# Mutations in a nanobody directed at a RidA family protein

The target was a RidA family protein from Gammaproteobacteria.

Target sequence: MFIKLVRNLVLLSSTLLFCSISTADSKIERKMYNPWEAEIGYSQVVIAGNNVYLSGIASDKATLEEQVREIYTLIQNTLKDNNLGMESIVKQVIYTTDIEAFKKLGKVRKEKFREGQYPSSTLVEVQRLYSPNHLVEIEVVAFKELTYQGINLVID

Starting nanobody (VHH) sequence: QVQLVESGGGLVQAGGSLRLSCAASRSVFSISTMGWYRQAPGKQRELVADITDGGSTNYADSVKGRFTIARDNAKNTAYLQMNSLKPEDTAVYYCNAKVSGYPNGELWGQGTQVTVSS

Folding the sequences together gives this model.
């Protein structure tokens, strides 16, 4: 954004290059995936500038381990639908009804992340989640990085 | 938004077969249970068959041994093979899907007419 503007202050070559620099979009975009989101009053994804907020995701799988795996797969799929990968997650909050059982799933919670790309994280125990069979719910915030190195002039 | 896309209905003579398909249009969420309900004129909608994402099946007594439900989890698609069809199987067949992690998250297809002539 500002970095690309500074490059466009180069005197010569007319203004042609500044058109490719981009405009930061400060508008809020809301995406709903399921009909009940409007009925209840929430959006599964909210994009505000470079920040991408995902509403909490839960699972109806039988075990905590299966729920955690499914939830991270669903988060990954939702991010992919927005042209993002798991590396874009900067914050997660993990709500569980059994924190001691969750602590034993260190390998499972890391499966979709690379070393050096773990998000900021909060893990808390709650008395109850939305449905009785939900043992864990995870919400994330992702960040859209702009490519501004001279290698790629197209913003993805 | 997610939609269920149904296909495979039609007119068939008694003793014949039909195969219904139902696919969820988006893959960003998990479907825990898929199945079919049917409604004949003047009757209540009734369960025909369902299948969980783990492969557990449930059938109405009136169709056991004649109908088989199967599922492709990668495509979020269920299939109902209907064999030895009888005139009393004539109904509108509605695909149903329950979205995992969403307590009131049921999806319904628009319905597919199945007509079994005698």
């Amino acid at each position: 954004m500002f970095i690309k503007l500074v490059r466009n202050l180069v005197l010569l070559s007319s203004t042609l290059l500044f058109c490719s620099i981009s405009t930061a979009d400060s508008k809020i975009e809301r995406k709903m995936y399921n009909p009940w989101e409007a009925e209840i009053g929430y959006s599964q994804v909210v994009i505000a500038g470079n920040n991408v907020y995902l509403s909490g995701i839960a699972s109806d799988k039988a075990t905590l381990e299966e729920q955690v795996r499914e939830i991270y797969t669903l988060i990954q799929n939702t991010l992919k639908d927005n042209n993002l990968g798991m590396e874009s997650i900067v914050k997660q909050v993990i709500y569980t009804t059994d924190i001691e059982a969750f602590k034993k799933l260190g390998k499972v919670r890391k499966e979709k992340f690379r070393e050096g790309q773990y998000p900021s994280s909060t893990l808390v125990e709650v008395q109850r989640l939305y449905s009785p069979n939900h043992l864990v719910e995870i919400e994330v915030v992702a960040f859209k990085e702009l490519t501004y190195q001279g290698i790629n002039l197209v913003i993805d | 938004q997610v939609q269920l896309v149904e296909s495979g209905g039609g007119l068939v003579q008694a003793g014949g077969s039909l195969r219904l398909s139902c696919a969820a249009s988006r893959s960003v969420f998990s479907i825990s249970t898929m199945g079919w309900y049917r409604q004949a004129p003047g009757k209540q909608r009734e369960l025909v068959a369902d299948i969980t994402d783990g492969g557990s099946t449930n059938y109405a007594d009136s169709v056991k041994g004649r109908f088989t439900i199967a599922r492709d989890n990668a495509k979020n698609t269920a299939y109902l093979q209907m064999n030895s069809l009888k005139p009393e199987d004539t109904a509108v067949y509605y695909c149903n899907a329950k979205v995992s992690g969403y307590p009131n998250g049921e999806l319904w297809g628009q319905g597919t007419q199945v007509t079994v002539s005698s």

Every structure and outcome described here was computed, and none was measured experimentally.

## Pro103Met

Predicted affinity decreased with Pro103Met, in the nanobody's CDR3 (numbering is sequential along each chain). In the starting design, which served as the current lead, the proline rested against target Tyr130 and His134. The variant could not be placed reliably on the target, so its contacts were unknown. A flexible methionine may have failed to hold the loop shape imposed by the proline ring.

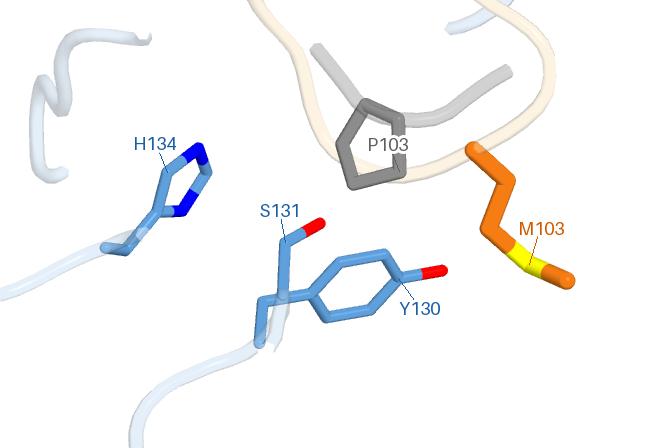
Pro103Met laid onto the earlier pose, with the old side chain in gray, the new one in orange, and target Tyr130, Ser131 and His134 in blue. Here and below, any dashes link polar atoms that lie close in one sampled model; the text goes by what most predictions agree on, which may be fewer bonds.

## Ser27Gly/Val28Leu/Ser32Asn

The CDR1 combination Ser27Gly/Val28Leu/Ser32Asn scored below the current lead. Val28 had packed against target Tyr33, Asn77 and Asp81, whereas Ser27 and Ser32 only grazed target Asn77 and Asp60, respectively. No dependable binding arrangement emerged. Leucine may have fitted poorly, or glycine may have loosened the loop, but the effects could not be separated.

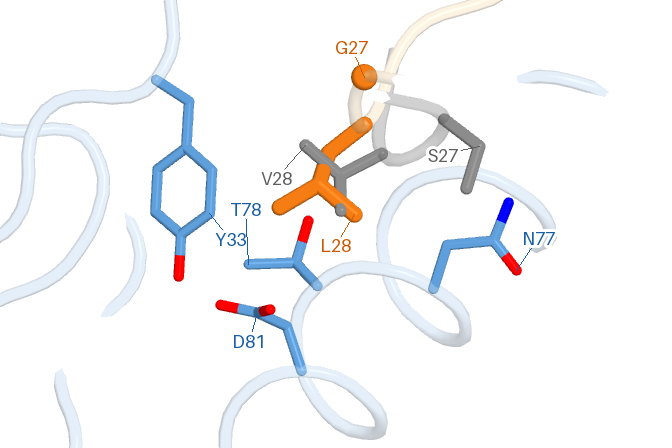
Val28Leu and Ser27Gly beside target Tyr33, Asn77, Thr78 and Asp81.

## Val99Pro

With Val99Pro in CDR3, the modelled interaction became much weaker. Valine had offered a small hydrophobic surface to the indole ring of target Trp36, and the variant's position was uncertain. Proline is also nonpolar, but it restricts the backbone and lacks an amide hydrogen, so distortion of the loop was a plausible cause.

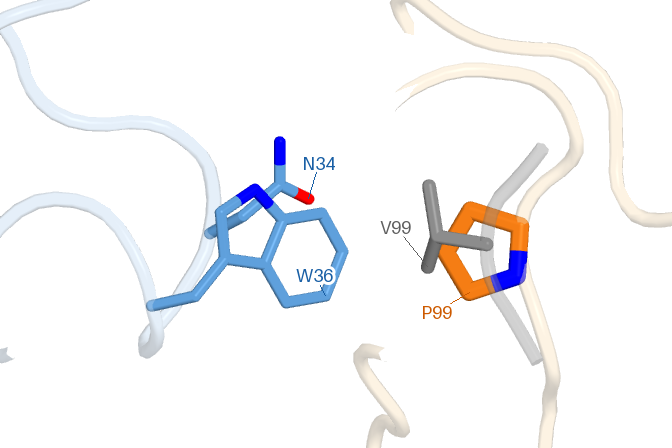
Val99Pro with target Asn34 and Trp36.

## Gly105Val

Gly105Val was computed to be strongly unfavorable. This CDR3 glycine had lain at the edge of contact with target Trp36, and the model found no convincing complex for its replacement. Valine branches close to the backbone and may have been hard to accommodate at this point in the loop.

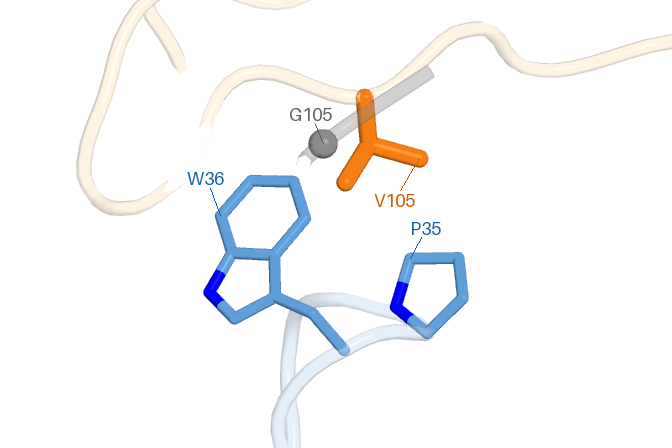
Gly105Val near target Pro35 and Trp36.

## Ser27Leu

By the model, Ser27Leu made the nanobody far less likely to bind. The CDR1 serine had only brushed target Asn77, and the variant had no well-defined placement. So slight a contact did not explain the size of the loss, although a bulky hydrophobic group may have suited this polar neighborhood poorly.

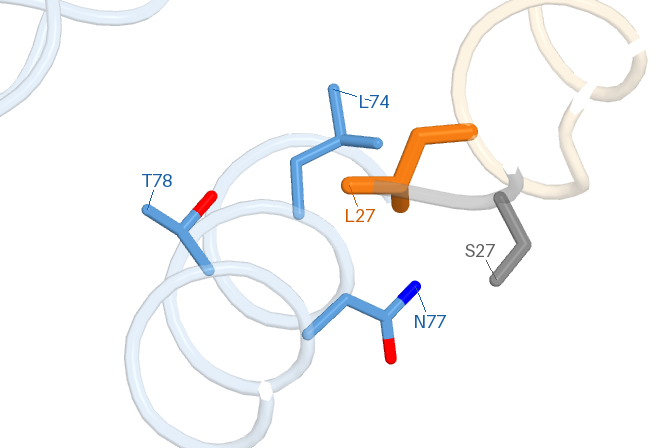
Ser27Leu superimposed on the earlier pose, with target Leu74, Asn77 and Thr78.

## Val28Ile

Predicted affinity fell sharply with Val28Ile in CDR1. Valine had nestled against target Tyr33, Asn77 and Asp81, whereas the isoleucine variant could not be positioned with confidence. Because isoleucine is larger by only one methylene group, the result suggested a tight fit. The earlier design containing Val28Leu agreed with that reading, though it had carried other mutations.

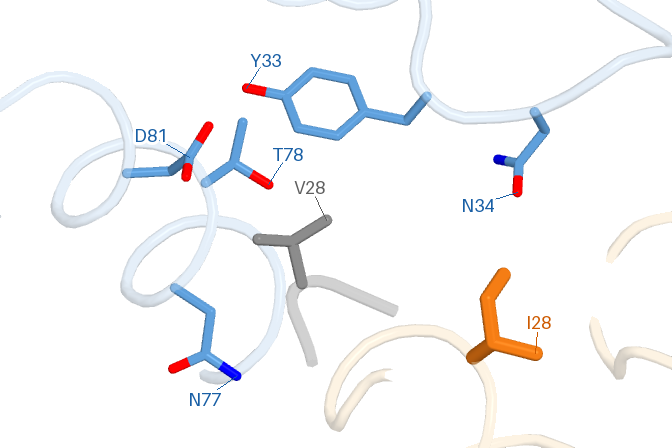
Val28Ile overlaid on the earlier pose, among target Tyr33, Asn34, Asn77, Thr78 and Asp81.

## Gly105Asp

Gly105Asp left predicted affinity essentially unchanged. The aspartate packed against target Trp36, which glycine had scarcely reached. Elsewhere in CDR3, Tyr102 gained packing with target Gly56 and Ile57, and Asn104 with target Asp60. The cost of partly burying a charge may have offset these additions. Position 105 could thus accept a side chain, which pointed to valine's shape or hydrophobicity as its difficulty. The mutation was not carried forward.

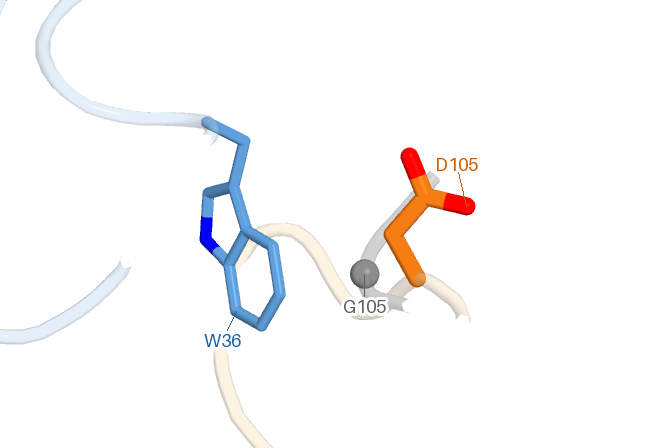
Gly105Asp next to target Trp36.

## Arg26Ser/Pro103Ile/Gly105His

The design carrying Arg26Ser/Pro103Ile/Gly105His scored far below the current lead. In CDR1, Arg26 had lain against target Tyr33 and formed a salt bridge with target Asp81, a dual role that a short, neutral serine cannot fill. The CDR3 mutations replaced the proline beside target Tyr130 and His134 and added bulk near target Trp36. The resulting complex was uncertain, and any of the three could have contributed.

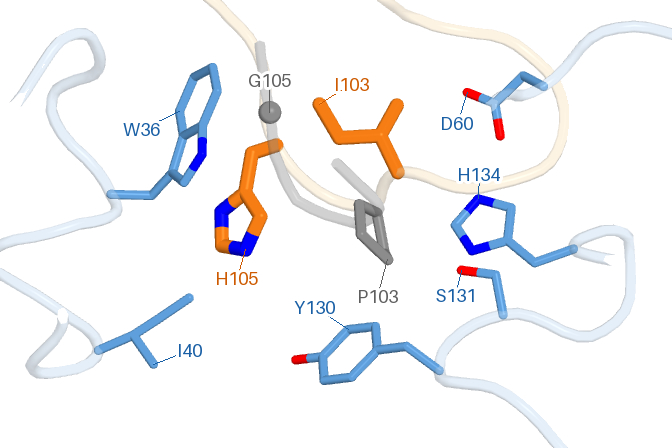
Pro103Ile and Gly105His laid onto the earlier pose, with target Trp36, Asp60, Tyr130 and His134.

## Gly101His

Gly101His, in CDR3, greatly weakened the modelled interaction. The glycine backbone had formed a hydrogen bond with target Asp60, and no trustworthy arrangement was found with histidine. The absence of a side chain probably allowed the loop to approach closely or to bend as that bond required.

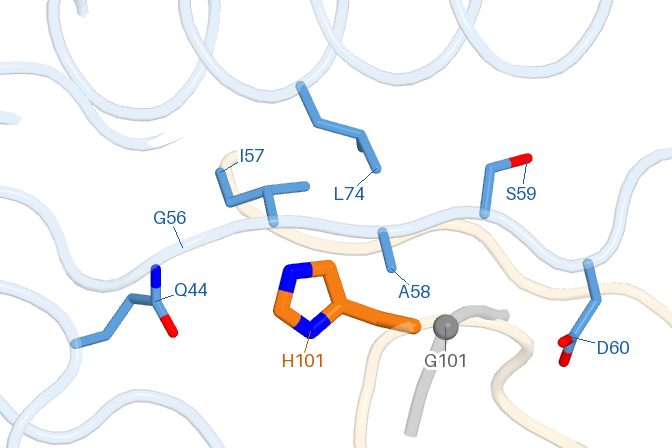
Gly101His with target Gln44, the stretch from Gly56 to Asp60, and Leu74.

## Gly101Tyr

At the same position, Gly101Tyr was computed to be unfavorable, though less severely. Again the model could not settle on a complex, leaving the fate of the backbone bond to target Asp60 unknown. Both results were consistent with a preference for glycine, but size alone could not explain them, since tyrosine is larger than histidine.

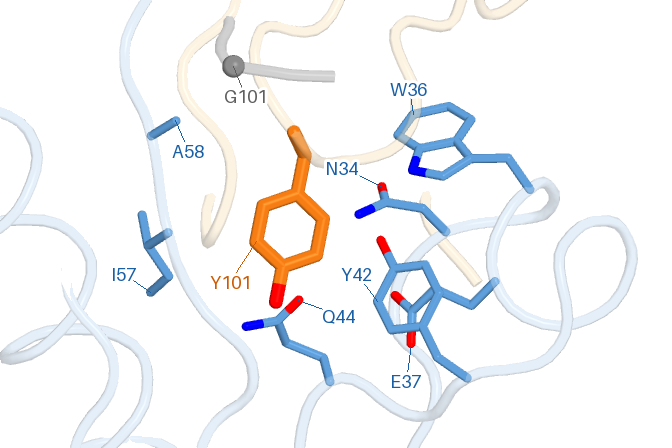
Gly101Tyr superimposed on the earlier pose, near target Asn34, Trp36, Tyr42 and Gln44.

## Arg26Leu/Ser100Glu/Gly105Pro

A large decrease in predicted affinity followed Arg26Leu/Ser100Glu/Gly105Pro. Ser100 in CDR3 had hydrogen-bonded to target Glu70 and to the backbone of target Asp60, so glutamate may have been repelled by these acidic neighbors. Leucine could not reproduce the salt bridge from Arg26 to target Asp81, and proline would have constrained the loop near target Trp36. Without a reliable structure, no single mutation could be blamed.

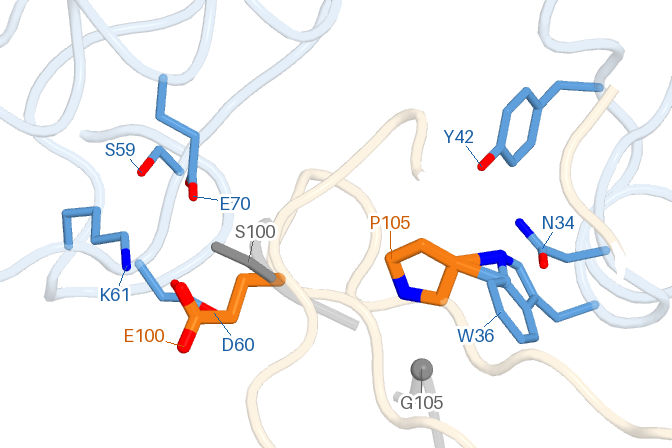
Ser100Glu and Gly105Pro with target Trp36, Asp60, Lys61 and Glu70.

## Arg26Pro/Val99Pro/Tyr102Ser

The nanobody with Arg26Pro/Val99Pro/Tyr102Ser was much less likely to bind, according to the model. Tyr102 had leaned on target Trp36 and hydrogen-bonded to target Gln44, and serine lacks both its ring and its reach. The design also gave up the arginine paired with target Asp81 and the valine against Trp36, and its placement was unresolved. Val99Pro had been very damaging alone, so the cost of the other two remained unclear.

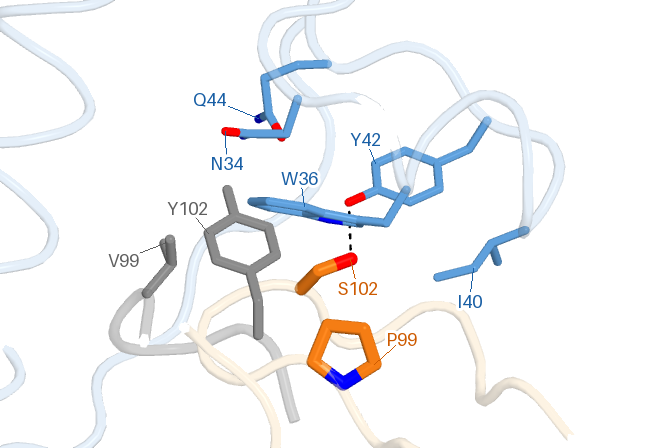
Tyr102Ser and Val99Pro beside target Asn34, Trp36, Ile40, Tyr42 and Gln44.

## Phe29Val

Predicted affinity increased greatly with Phe29Val in CDR1. Phenylalanine and valine alike made only glancing contact with target Asn34 and Leu74, and the new interactions arose in neighboring binder residues. The backbone of Ser27 gained a hydrogen bond to target Asn77, and Ser30 packed against target Leu74. The smaller hydrophobic side chain may have let CDR1 settle more closely against this target helix. This design became the current lead.

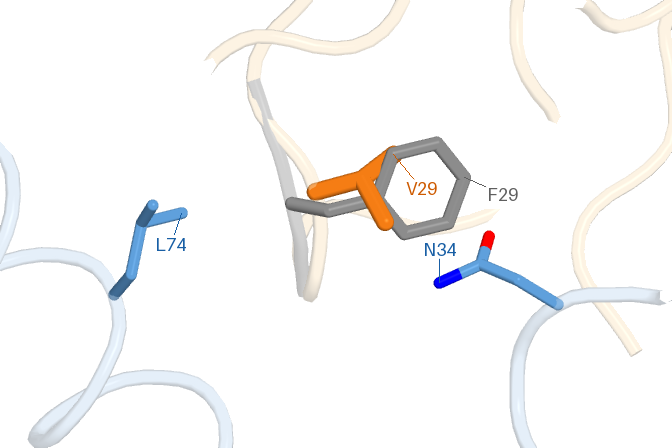
Phe29Val with target Asn34 and Leu74.

## Asn104Ser

Added to the Phe29Val design, Asn104Ser was computed to be highly unfavorable. The CDR3 asparagine had no persistent partner, whereas serine hydrogen-bonded to target Asp60. Binder Pro103 also gained a backbone hydrogen bond to target Trp36 and packing with target Tyr42. However, binder Ser100 lost its bonds to target Asp60 and Glu70, and binder Ser27 lost its bond to target Asn77. The interface appeared to have traded valuable contacts for poorer ones.

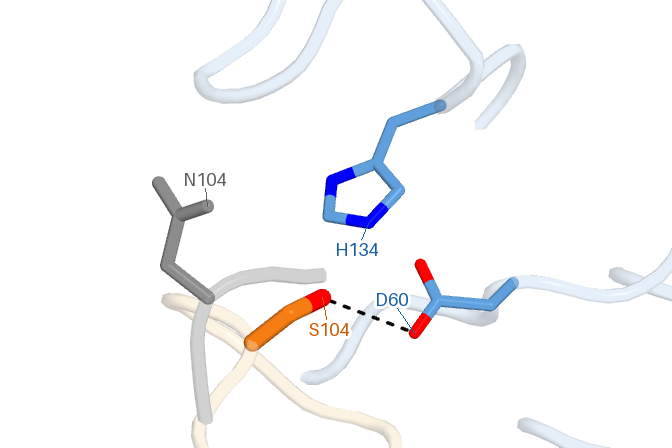
Asn104Ser, with the earlier binder laid onto the new pose, near target Asp60 and His134.

## Ser100Ala

Ser100Ala scored far below the current lead. The mutation removed just the hydroxyl from the CDR3 residue that had bonded to target Glu70 and the Asp60 backbone, yet the model could no longer place the nanobody securely. Together with Asn104Ser, this suggested that the hydrogen bonds of Ser100 anchored the loop.

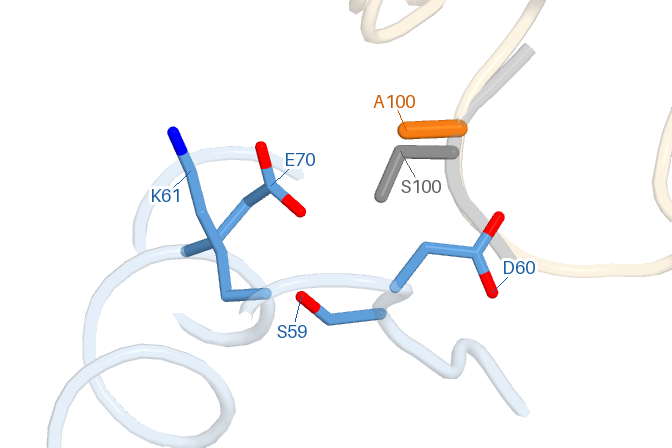
Ser100Ala among target Ser59, Asp60, Lys61 and Glu70.

## Ser27Thr

The modelled interaction became far weaker with Ser27Thr. Threonine kept the backbone hydrogen bond to target Asn77, so the contacts did not account for the loss. Since polar threonine and nonpolar leucine had both fared badly, this CDR1 position may have been sensitive to added bulk.

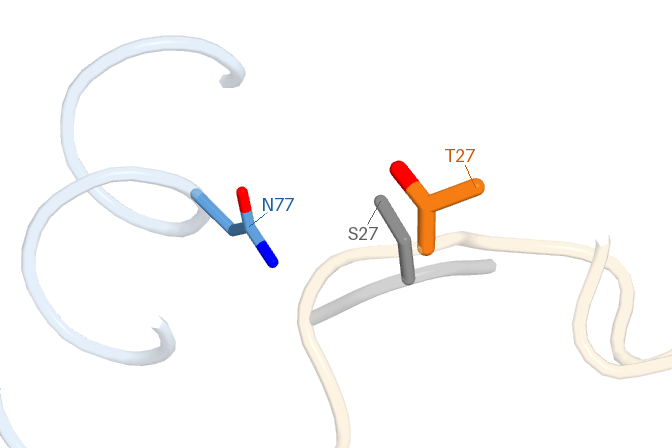
Ser27Thr next to target Asn77.

## Ile31Phe/Thr33Ser/Ser56Arg

Ile31Phe/Thr33Ser/Ser56Arg was computed to be favorable and became the current lead. Binder positions 31 and 33 in CDR1 and 56 in CDR2 made no lasting contact with the target before or after mutation, and binder Ser30 lost its packing against target Leu74. The contacts therefore left the gain unexplained. An indirect effect on loop shape or overall charge was possible, but none of the three could be credited individually.

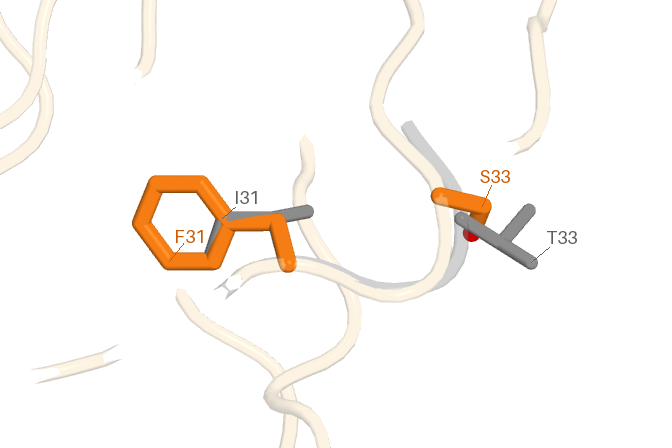
Ile31Phe and Thr33Ser, with no target residue near enough to be drawn.

## Phe29Val/Ile31Phe/Thr33Ser/Ser56Arg and the preferences of the target

The best design overall carried Phe29Val/Ile31Phe/Thr33Ser/Ser56Arg. Its predicted affinity was far above that of the starting nanobody, and its interface was modelled with confidence.

Final sequence: QVQLVESGGGLVQAGGSLRLSCAASRSVVSFSSMGWYRQAPGKQRELVADITDGGRTNYADSVKGRFTIARDNAKNTAYLQMNSLKPEDTAVYYCNAKVSGYPNGELWGQGTQVTVSS

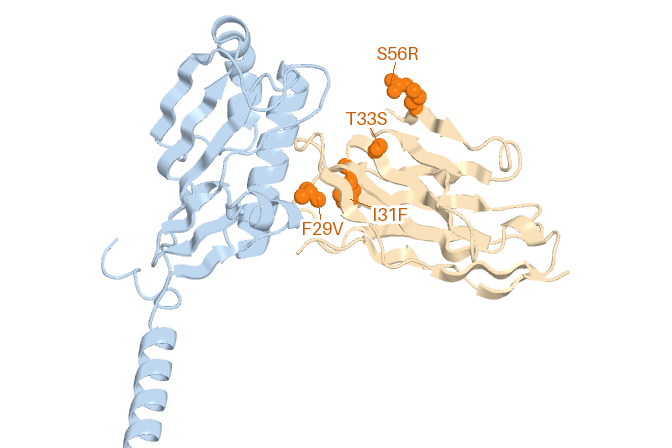
The whole final complex, with the target in pale blue, the nanobody in pale orange, and side chains that differ from the start as orange spheres.

On one side of the interface, the predictions favored a close fit around target Tyr33 and the helix bearing Glu70, Asn77 and Asp81. Binder Gln1, Val2, Arg26 and Val28 gathered against Tyr33, with Val2 adding a hydrogen bond between the backbones. The long, positive Arg26 paired with Asp81, the Ser27 backbone bonded to Asn77, and Ser30 rested on Glu70. Compact side chains were preferred in this part of the nanobody: serine at 27 and valine at both 28 and 29. In CDR2, Asp53 formed a salt bridge with target Lys61, although its importance was not tested.

In CDR3, the predictions favored a small hydroxyl side chain at 100 for target Asp60 and Glu70, glycine at 101 for the backbone bond to Asp60, and proline at 103 against target Tyr130. Binder Val99, Tyr102 and Leu107 supplied hydrophobic and aromatic surface around target Trp36. The case for retaining Arg26 and Tyr102 rested mainly on their contacts, because neither was mutated alone.

The predictions argued against enlarging binder residues 27, 28 or 101, and against proline at 99, alanine at 100, methionine at 103, serine at 104 or valine at 105, where aspartate was tolerated. They favored preserving the residues that carried the interface while adjusting loop positions that had little or no contact with the target.